Designing a minibinder for a ribonuclease P protein component

The site on this ribonuclease P protein component, from an unclassified Armatimonadota bacterium, is mostly one helix face that mixes nonpolar, polar and charged side chains. The chemical problem is to cover its hydrocarbon surface while accommodating the charges beside it. No binding measurements enter this account; every structure and effect is predicted.

Target sequence: MKGPSKRRFDEIYNQGRRFRGDFLTLIVTPGQGLVGIATSKKLGAKPQRNRQKRRIRAMISTQMQPTTQDWVLVVGMKCLRTEYATLRIELTHLIGEANSWVGGSASS

Starting binder, 81 residues: QSKAQRAKKLMFYLFLKVLKNKKIDEKDIEKILKKIKSLGLSDDLIKELREAIEKVKKGKDDEKAVDKFLKLIEKFRKENQ

Here is the predicted structure of the unmutated complex.
């Protein structure tokens, strides 16, 4: 899983289409498979935030990586107390919504 | 949104609701299932959805329940292509 540069991260974050869940927000643009993870300083100290990033990366790295999109995944405060299974379902739903959007937005 | 997209959203909504509250009232589950069925799920897919929900409520292996649910979503997607 390859992360965006700071410049690309900011571009995705500011300009991307948002798909909001209870625990996560997925921000999507057309792209090449880059995945960034954003955490708020409100989640805790840097080690705590890094722990949450690692948890989310593990979840994505198995079966969820984009190929024609770039993502920024924003980790919400509720994520700290949410089971892995619940996050996996929410993320799969958000990805499905994003894939439908990209497939429906093309003009030919 | 198409009926298929609305049904998919309700299926995810229901499954998440049960994951978050395994003590959820069966009447609440049945109300949402009836609406999902009205949006065009086959009887076979409704049965599979019920089985996935029961697996969550038993609490034995949430990850297996998620796997079963996601396979059902893929079957639904293929039926509506």
């Amino acid at each position: 899983m390859k992360g965006p540069s700071k410049r690309r991260f900011d571009e995705i974050y500011n300009q991307g289409r948002r798909f909001r869940g209870d625990f996560l927000t997925l921000i999507v643009t057309p792209g090449q498979g880059l995945v960034g993870i954003a955490t708020s300083k409100k989640l805790g100290a840097k080690p705590q935030r890094n722990r949450q990033k690692r948890r989310i990366r593990a979840m994505i790295s198995t079966q969820m990586q984009p190929t024609t999109q770039d993502w920024v995944l924003v980790v919400g405060m509720k994520c700290l107390r949410t089971e892995y299974a619940t996050l996996r379902i929410e993320l799969t739903h958000l990805i499905g919504e994003a894939n439908s959007w990209v497939g429906g937005s093309a003009s030919s | 949104q198409s009926k298929a997209q609305r049904a998919k959203k309700l299926m995810f909504y229901l499954f998440l609701k049960v994951l978050k509250n395994k003590k959820i009232d069966e009447k609440d589950i049945e109300k949402i299932l009836k609406k999902i069925k009205s949006l065009g799920l086959s009887d076979d897919l409704i049965k599979e959805l019920r089985e996935a929900i029961e697996k969550v409520k038993k609490g034995k292996d949430d990850e297996k329940a998620v796997d079963k649910f996601l396979k059902l979503i893929e079957k639904f997607r293929k039926e509506n292509q």

The binder meets the site with helices 1 and 4. Each round makes replacements in the template, the best binder so far, and is judged against it.

1. The opening replacements are p.Phe12Leu + p.Leu19Met in helix 1, where Phe12 rests on target Ile89, Thr92 and His93, and Leu19 on target Ala85 and Ile89. With the binder so modified, its predicted affinity falls steeply. No reliable complex emerges. Both new side chains are nonpolar, so shape may matter here, though the effects cannot be separated.

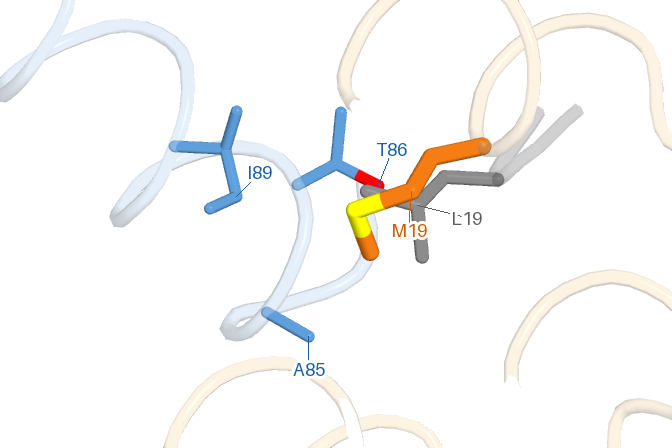
p.Leu19Met near target Ala85, Thr86 and Ile89, with the old side chain gray, the new one orange and target residues blue. Dashes in these pictures mark polar contacts in a single prediction; the description keeps to bonds found in a majority of the models.

2. In p.Tyr13Leu + p.Asp44Glu, on helices 1 and 3, neither original residue touches the target consistently. Carrying the pair, the binder is improved in predicted binding and becomes the template. The new residues also stay off the target, while binder Leu16 gains contact with target Glu90. Any benefit is probably indirect, perhaps because Leu and Glu both favor helices.

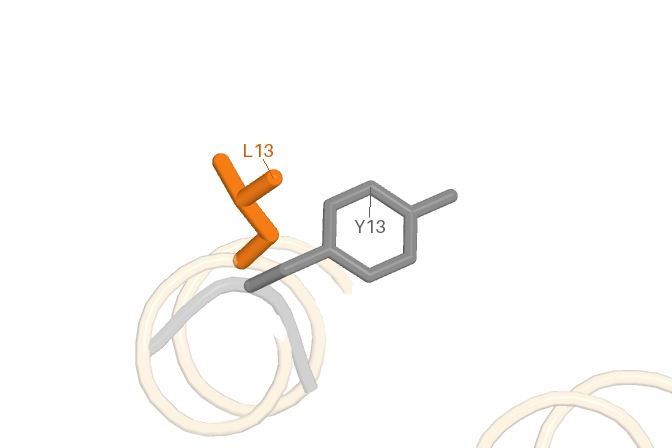
p.Tyr13Leu, with no target residue near enough to draw.

3. Next comes p.Leu16Lys + p.Leu19Gln. These helix 1 leucines share target Ile89, with Leu16 also reaching target Glu90, and Leu19 target Ala85 and Thr86. The pair leaves a much weaker predicted binder, whose placement is uncertain. Polar side chains probably make a poor cover for the isoleucine, even with an acid nearby for the lysine.

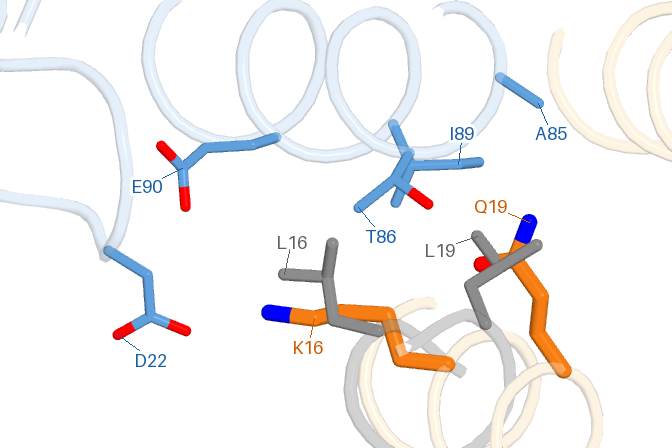
p.Leu16Lys + p.Leu19Gln near target Asp22, Ala85, Thr86, Ile89 and Glu90.

4. The p.Phe15Leu variant alters a helix 1 ring that leans on target Ile89. The predicted verdict is a severely impaired binder, with no dependable docking arrangement. Leucine may be too short to fill the ring's space, against the target or between the binder's own helices.

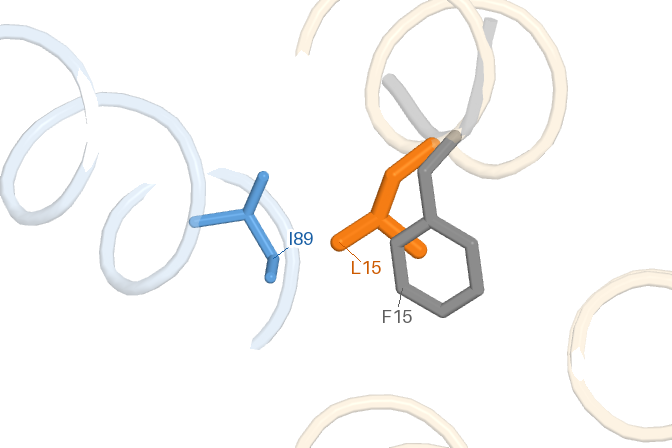
p.Phe15Leu beside target Ile89, with the variant superimposed on the earlier design's pose.

5. In p.Lys8Arg + p.Asp62Asn, Lys8 of helix 1 only grazes target Ser100, while Asp62 of helix 4 lies near the like-charged target Glu83. Introducing both is expected to raise binding, and they join the template. Arg8 brushes target Thr92, His93, Gly96 and Glu97, Asn62 hydrogen-bonds to target Glu83, and binder Leu19 loses target Ala85. Trading repulsion for a hydrogen bond is a plausible explanation, although neither replacement is tested alone.

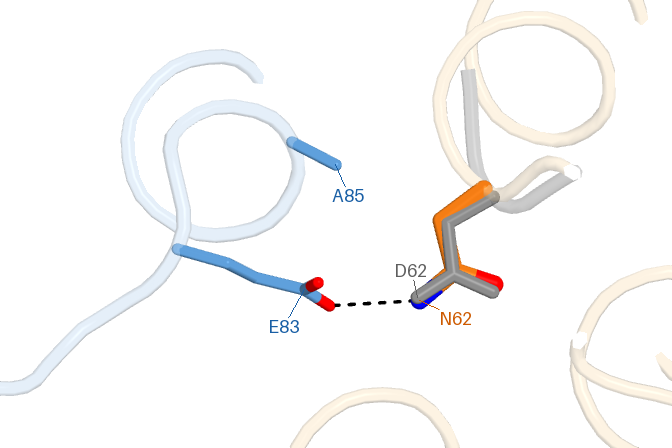
p.Asp62Asn near target Glu83 and Ala85.

6. Helix 1 receives p.Lys9His + p.Leu16Phe, where Lys9 lies against target His93, and Leu16 against target Ile89 and Glu90. Predicted affinity drops sharply. His9 keeps its predecessor's contact and Phe16 adds target Phe23 and Thr86, but binder Lys20 loses target Phe23 and binder Leu70 loses target Ile89. The larger ring at 16 may push its neighbors out of position.

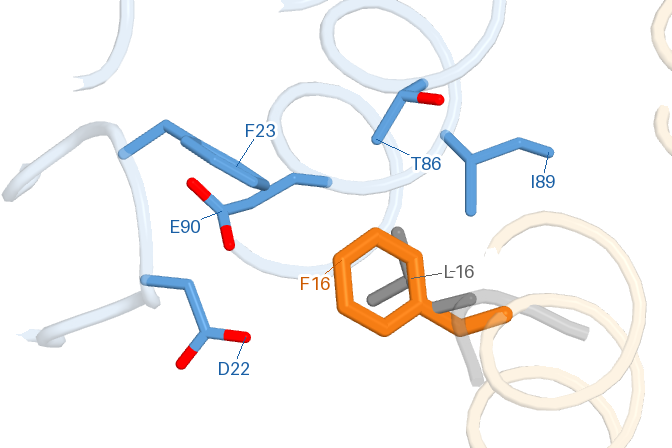
p.Leu16Phe among target Asp22, Phe23, Thr86, Ile89 and Glu90.

7. The pair p.Phe12Tyr + p.Glu63Phe involves both helices. Phe12 covers target Ile89, Thr92 and His93; Glu63, in helix 4, forms a salt bridge with target Arg88 and a hydrogen bond to the backbone of target Ala85. Relative to the template, this binder is greatly impaired in predicted binding. No convincing complex forms, so a buried hydroxyl at 12 and excess bulk at 63 are only possible causes.

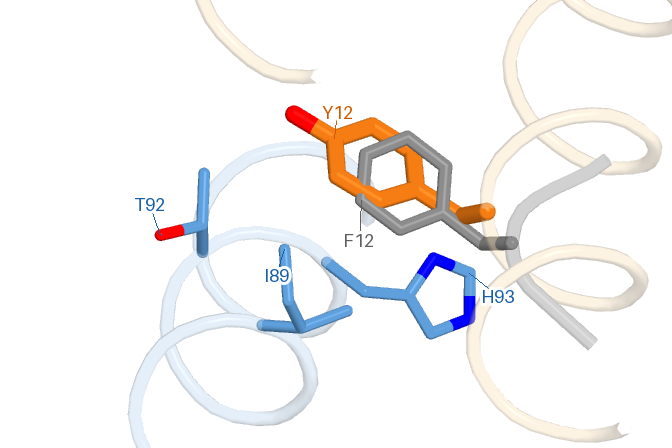
p.Phe12Tyr near target Ile89, Thr92 and His93.

8. With p.Val66Ala, helix 4 changes where valine meets target Ala85, Arg88 and Ile89. This leaves a stronger predicted binder, which becomes the template. Ala66 touches only target Ile89, while binder Glu63 gains a backbone hydrogen bond with target Arg88. The small, helix-favoring alanine may let helix 4 settle more comfortably against the target.

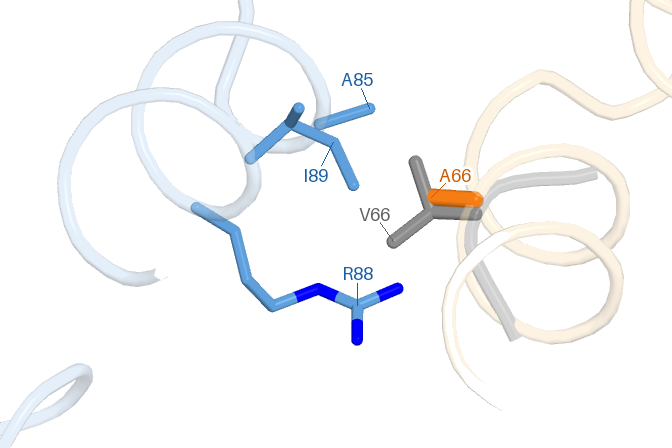
p.Val66Ala facing target Ala85, Arg88 and Ile89.

9. The p.Gln1Met + p.Lys9Pro variant replaces the terminal Gln1, which skims target Glu97, and Lys9, now only lightly touching target His93 and Glu97. The prediction is a roughly equivalent binder, so the template stands. Met1 has no lasting contact and Pro9 keeps the faint ones. Proline usually disrupts helices, so this stretch probably contributes little.

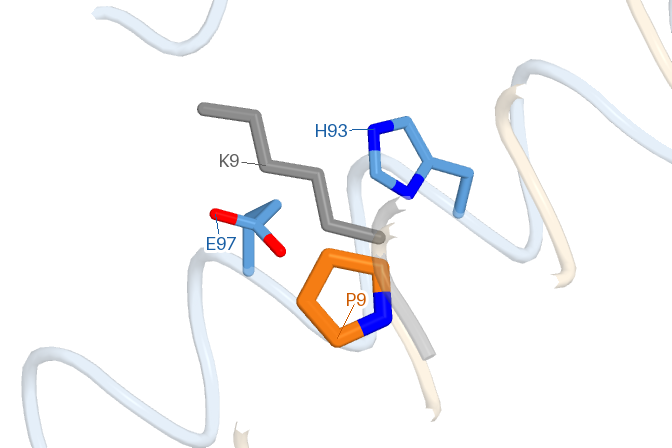
p.Lys9Pro near target His93 and Glu97.

10. Behind p.Glu63Asn lies a well-connected glutamate, which contacts target Tyr84, hydrogen-bonds with target Ala85 and Arg88, and forms a salt bridge with the latter. Introducing asparagine is predicted to leave binding about intact, and the template is unchanged. Asn63 merely brushes those residues, while binder Leu70 gains contact with target Arg88. The salt bridge seems dispensable, perhaps because binder Asp67 also pairs with that arginine.

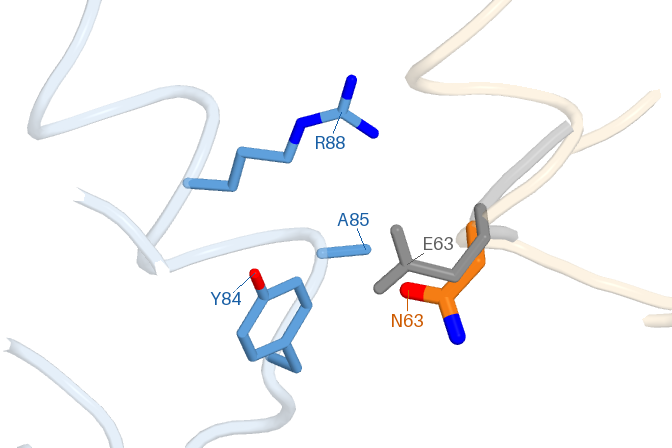
p.Glu63Asn beside target Tyr84, Ala85 and Arg88.

11. In p.Lys22Gln + p.Leu70Asp, the binder's loop residue Lys22 starts in a salt bridge with target Glu83, and Leu70 of helix 4 against target Ile89 and Thr92. The modified binder's computed affinity falls. Gln22 has no stable partner, while Asp70 forms a salt bridge with target Arg88 and a hydrogen bond with target Thr92. Despite small gains elsewhere, binder Phe12 loses target Thr92, and binder Leu16 loses target Ile89 and Glu90. The new polar contacts apparently cannot repay the lost packing and ion pair.

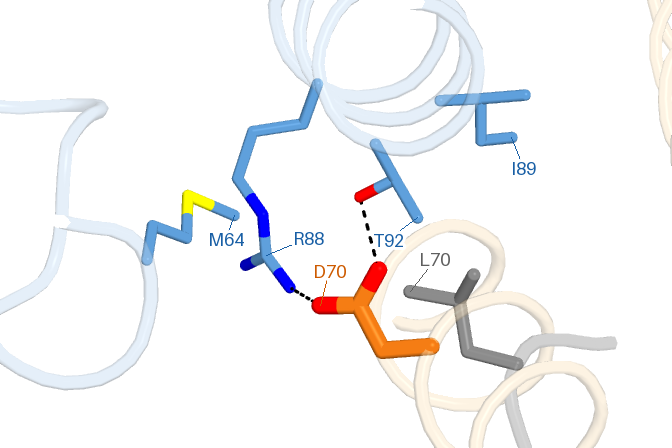
p.Leu70Asp near target Met64, Arg88, Ile89 and Thr92.

12. The replacement p.Arg8Glu reverses the charge of a helix 1 residue resting on target Gly96. Carrying it, the binder is essentially unchanged in predicted binding, and Arg8 stays. Glu8 makes no persistent contact. This suggests that position 8 is peripheral and that Asn62 mattered more in round 5.

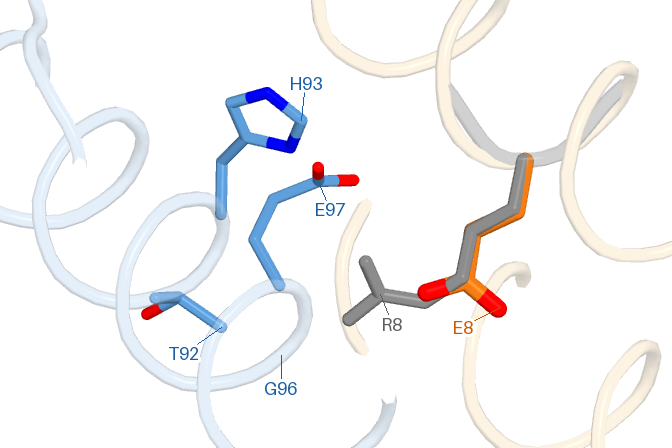
p.Arg8Glu near target Thr92, His93, Gly96 and Glu97.

13. In p.Leu16His, the outgoing leucine sits on target Thr86, Ile89 and Glu90. The replacement leaves a weaker predicted binder. His16 keeps these contacts and adds target Asp22 and Phe23, while binder Leu19 regains target Ala85. Wider contact need not mean better fit: together with rounds 3 and 6, this suggests the spot prefers a medium-sized aliphatic side chain.

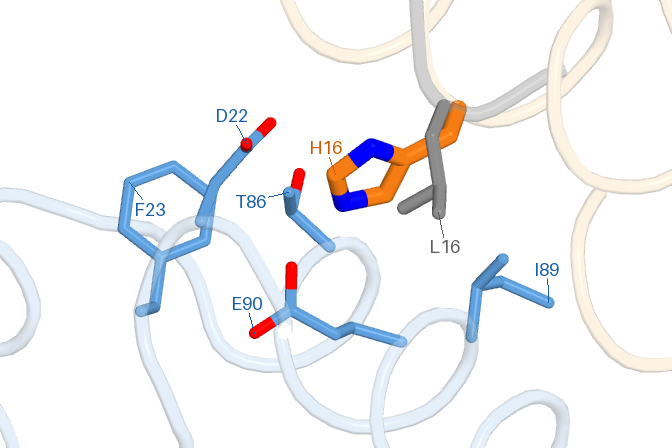
p.Leu16His among target Asp22, Phe23, Thr86, Ile89 and Glu90.

14. The p.Phe12Tyr + p.Asn62Gly variant changes the ring over target Ile89, Thr92 and His93, and the amide hydrogen-bonded to target Glu83. The computed verdict is an impaired binder. Tyr12 retains the ring's partners, but Gly62 only grazes target Ala85. The missing hydrogen bond, glycine's flexibility or the added hydroxyl could each contribute.

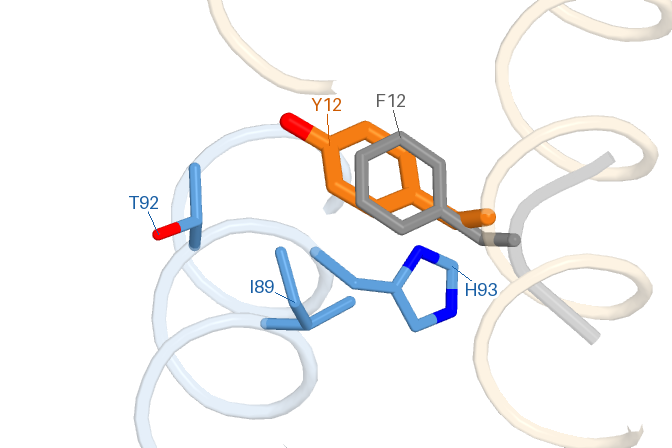
p.Phe12Tyr against target Ile89, Thr92 and His93.

15. In p.Phe12Val + p.Phe15Trp, both original rings touch target Ile89, and Phe12 also reaches target Thr92 and His93. Introducing the pair is expected to lower binding greatly. Val12 keeps only target His93. Trp15 still meets target Ile89, but binder Leu16 and Leu19 lose it, and new edge contacts from binder Lys9 and Lys20 do not compensate. Shrinking one side chain while enlarging the other probably distorts the nonpolar cluster.

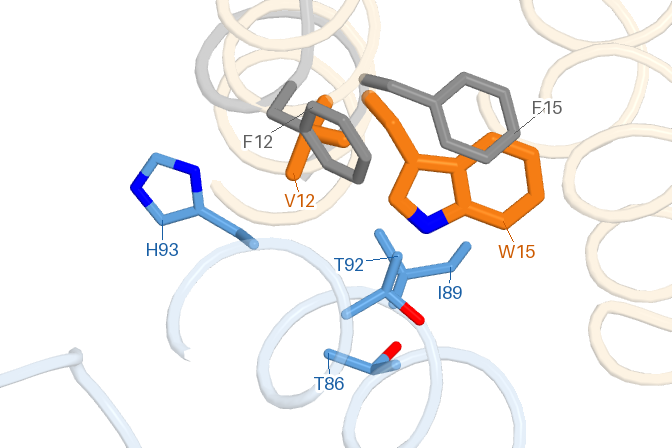
p.Phe12Val + p.Phe15Trp near target Thr86, Ile89, Thr92 and His93.

16. The replacement p.Gln5Ala shortens a helix 1 side chain that just reaches target Ser100. Predicted affinity holds about steady, and the template is kept. Ala5 has no consistent contact, so the glutamine's light touch probably adds little.

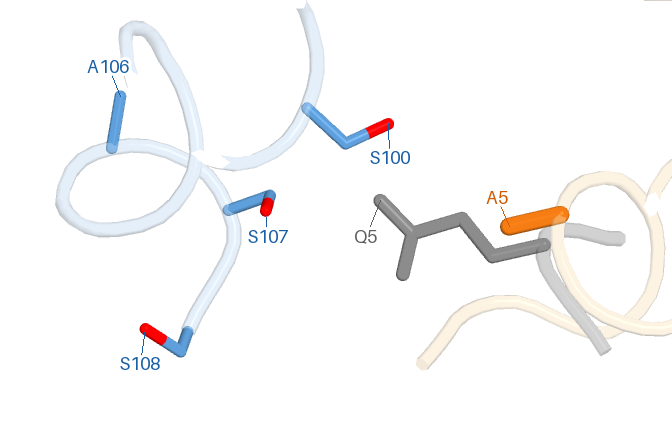
p.Gln5Ala near target Ser100, Ala106, Ser107 and Ser108.

The best design is the round 8 template, carrying p.Lys8Arg + p.Tyr13Leu + p.Asp44Glu + p.Asp62Asn + p.Val66Ala. It is predicted to bind far better than the starting binder, through a confidently modelled interface.

Final binder: QSKAQRARKLMFLLFLKVLKNKKIDEKDIEKILKKIKSLGLSDELIKELREAIEKVKKGKDNEKAADKFLKLIEKFRKENQ

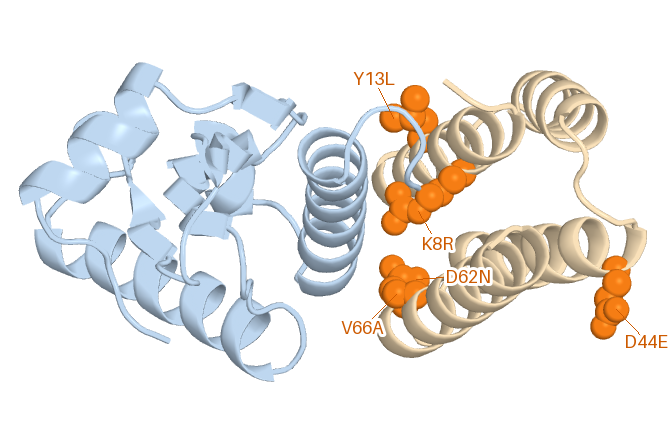
The final complex, with the target pale blue, the binder pale orange and side chains differing from the start as orange spheres.

The predictions favor a close-fitting nonpolar cover for target Ile89: phenylalanine at binder positions 12 and 15, leucine at 16, 19 and 70, and a small alanine at 66, with Phe69 alongside. Single replacements support the choices at 15, 16 and 66; evidence for 12, 19 and 70 comes only from pairs.

At the rim, the predictions favor a neutral hydrogen-bonding amide at binder 62 and, more tentatively, lysine at 22, both facing target Glu83. Binder Glu63 and Asp67 pair with target Arg88, though asparagine serves about as well at 63, and binder positions 1, 5, 8 and 9 appear tolerant. The predictions disfavor an acid beside target Glu83, polar groups within the nonpolar cluster, rings at binder 16, and resizing either phenylalanine at 12 or 15.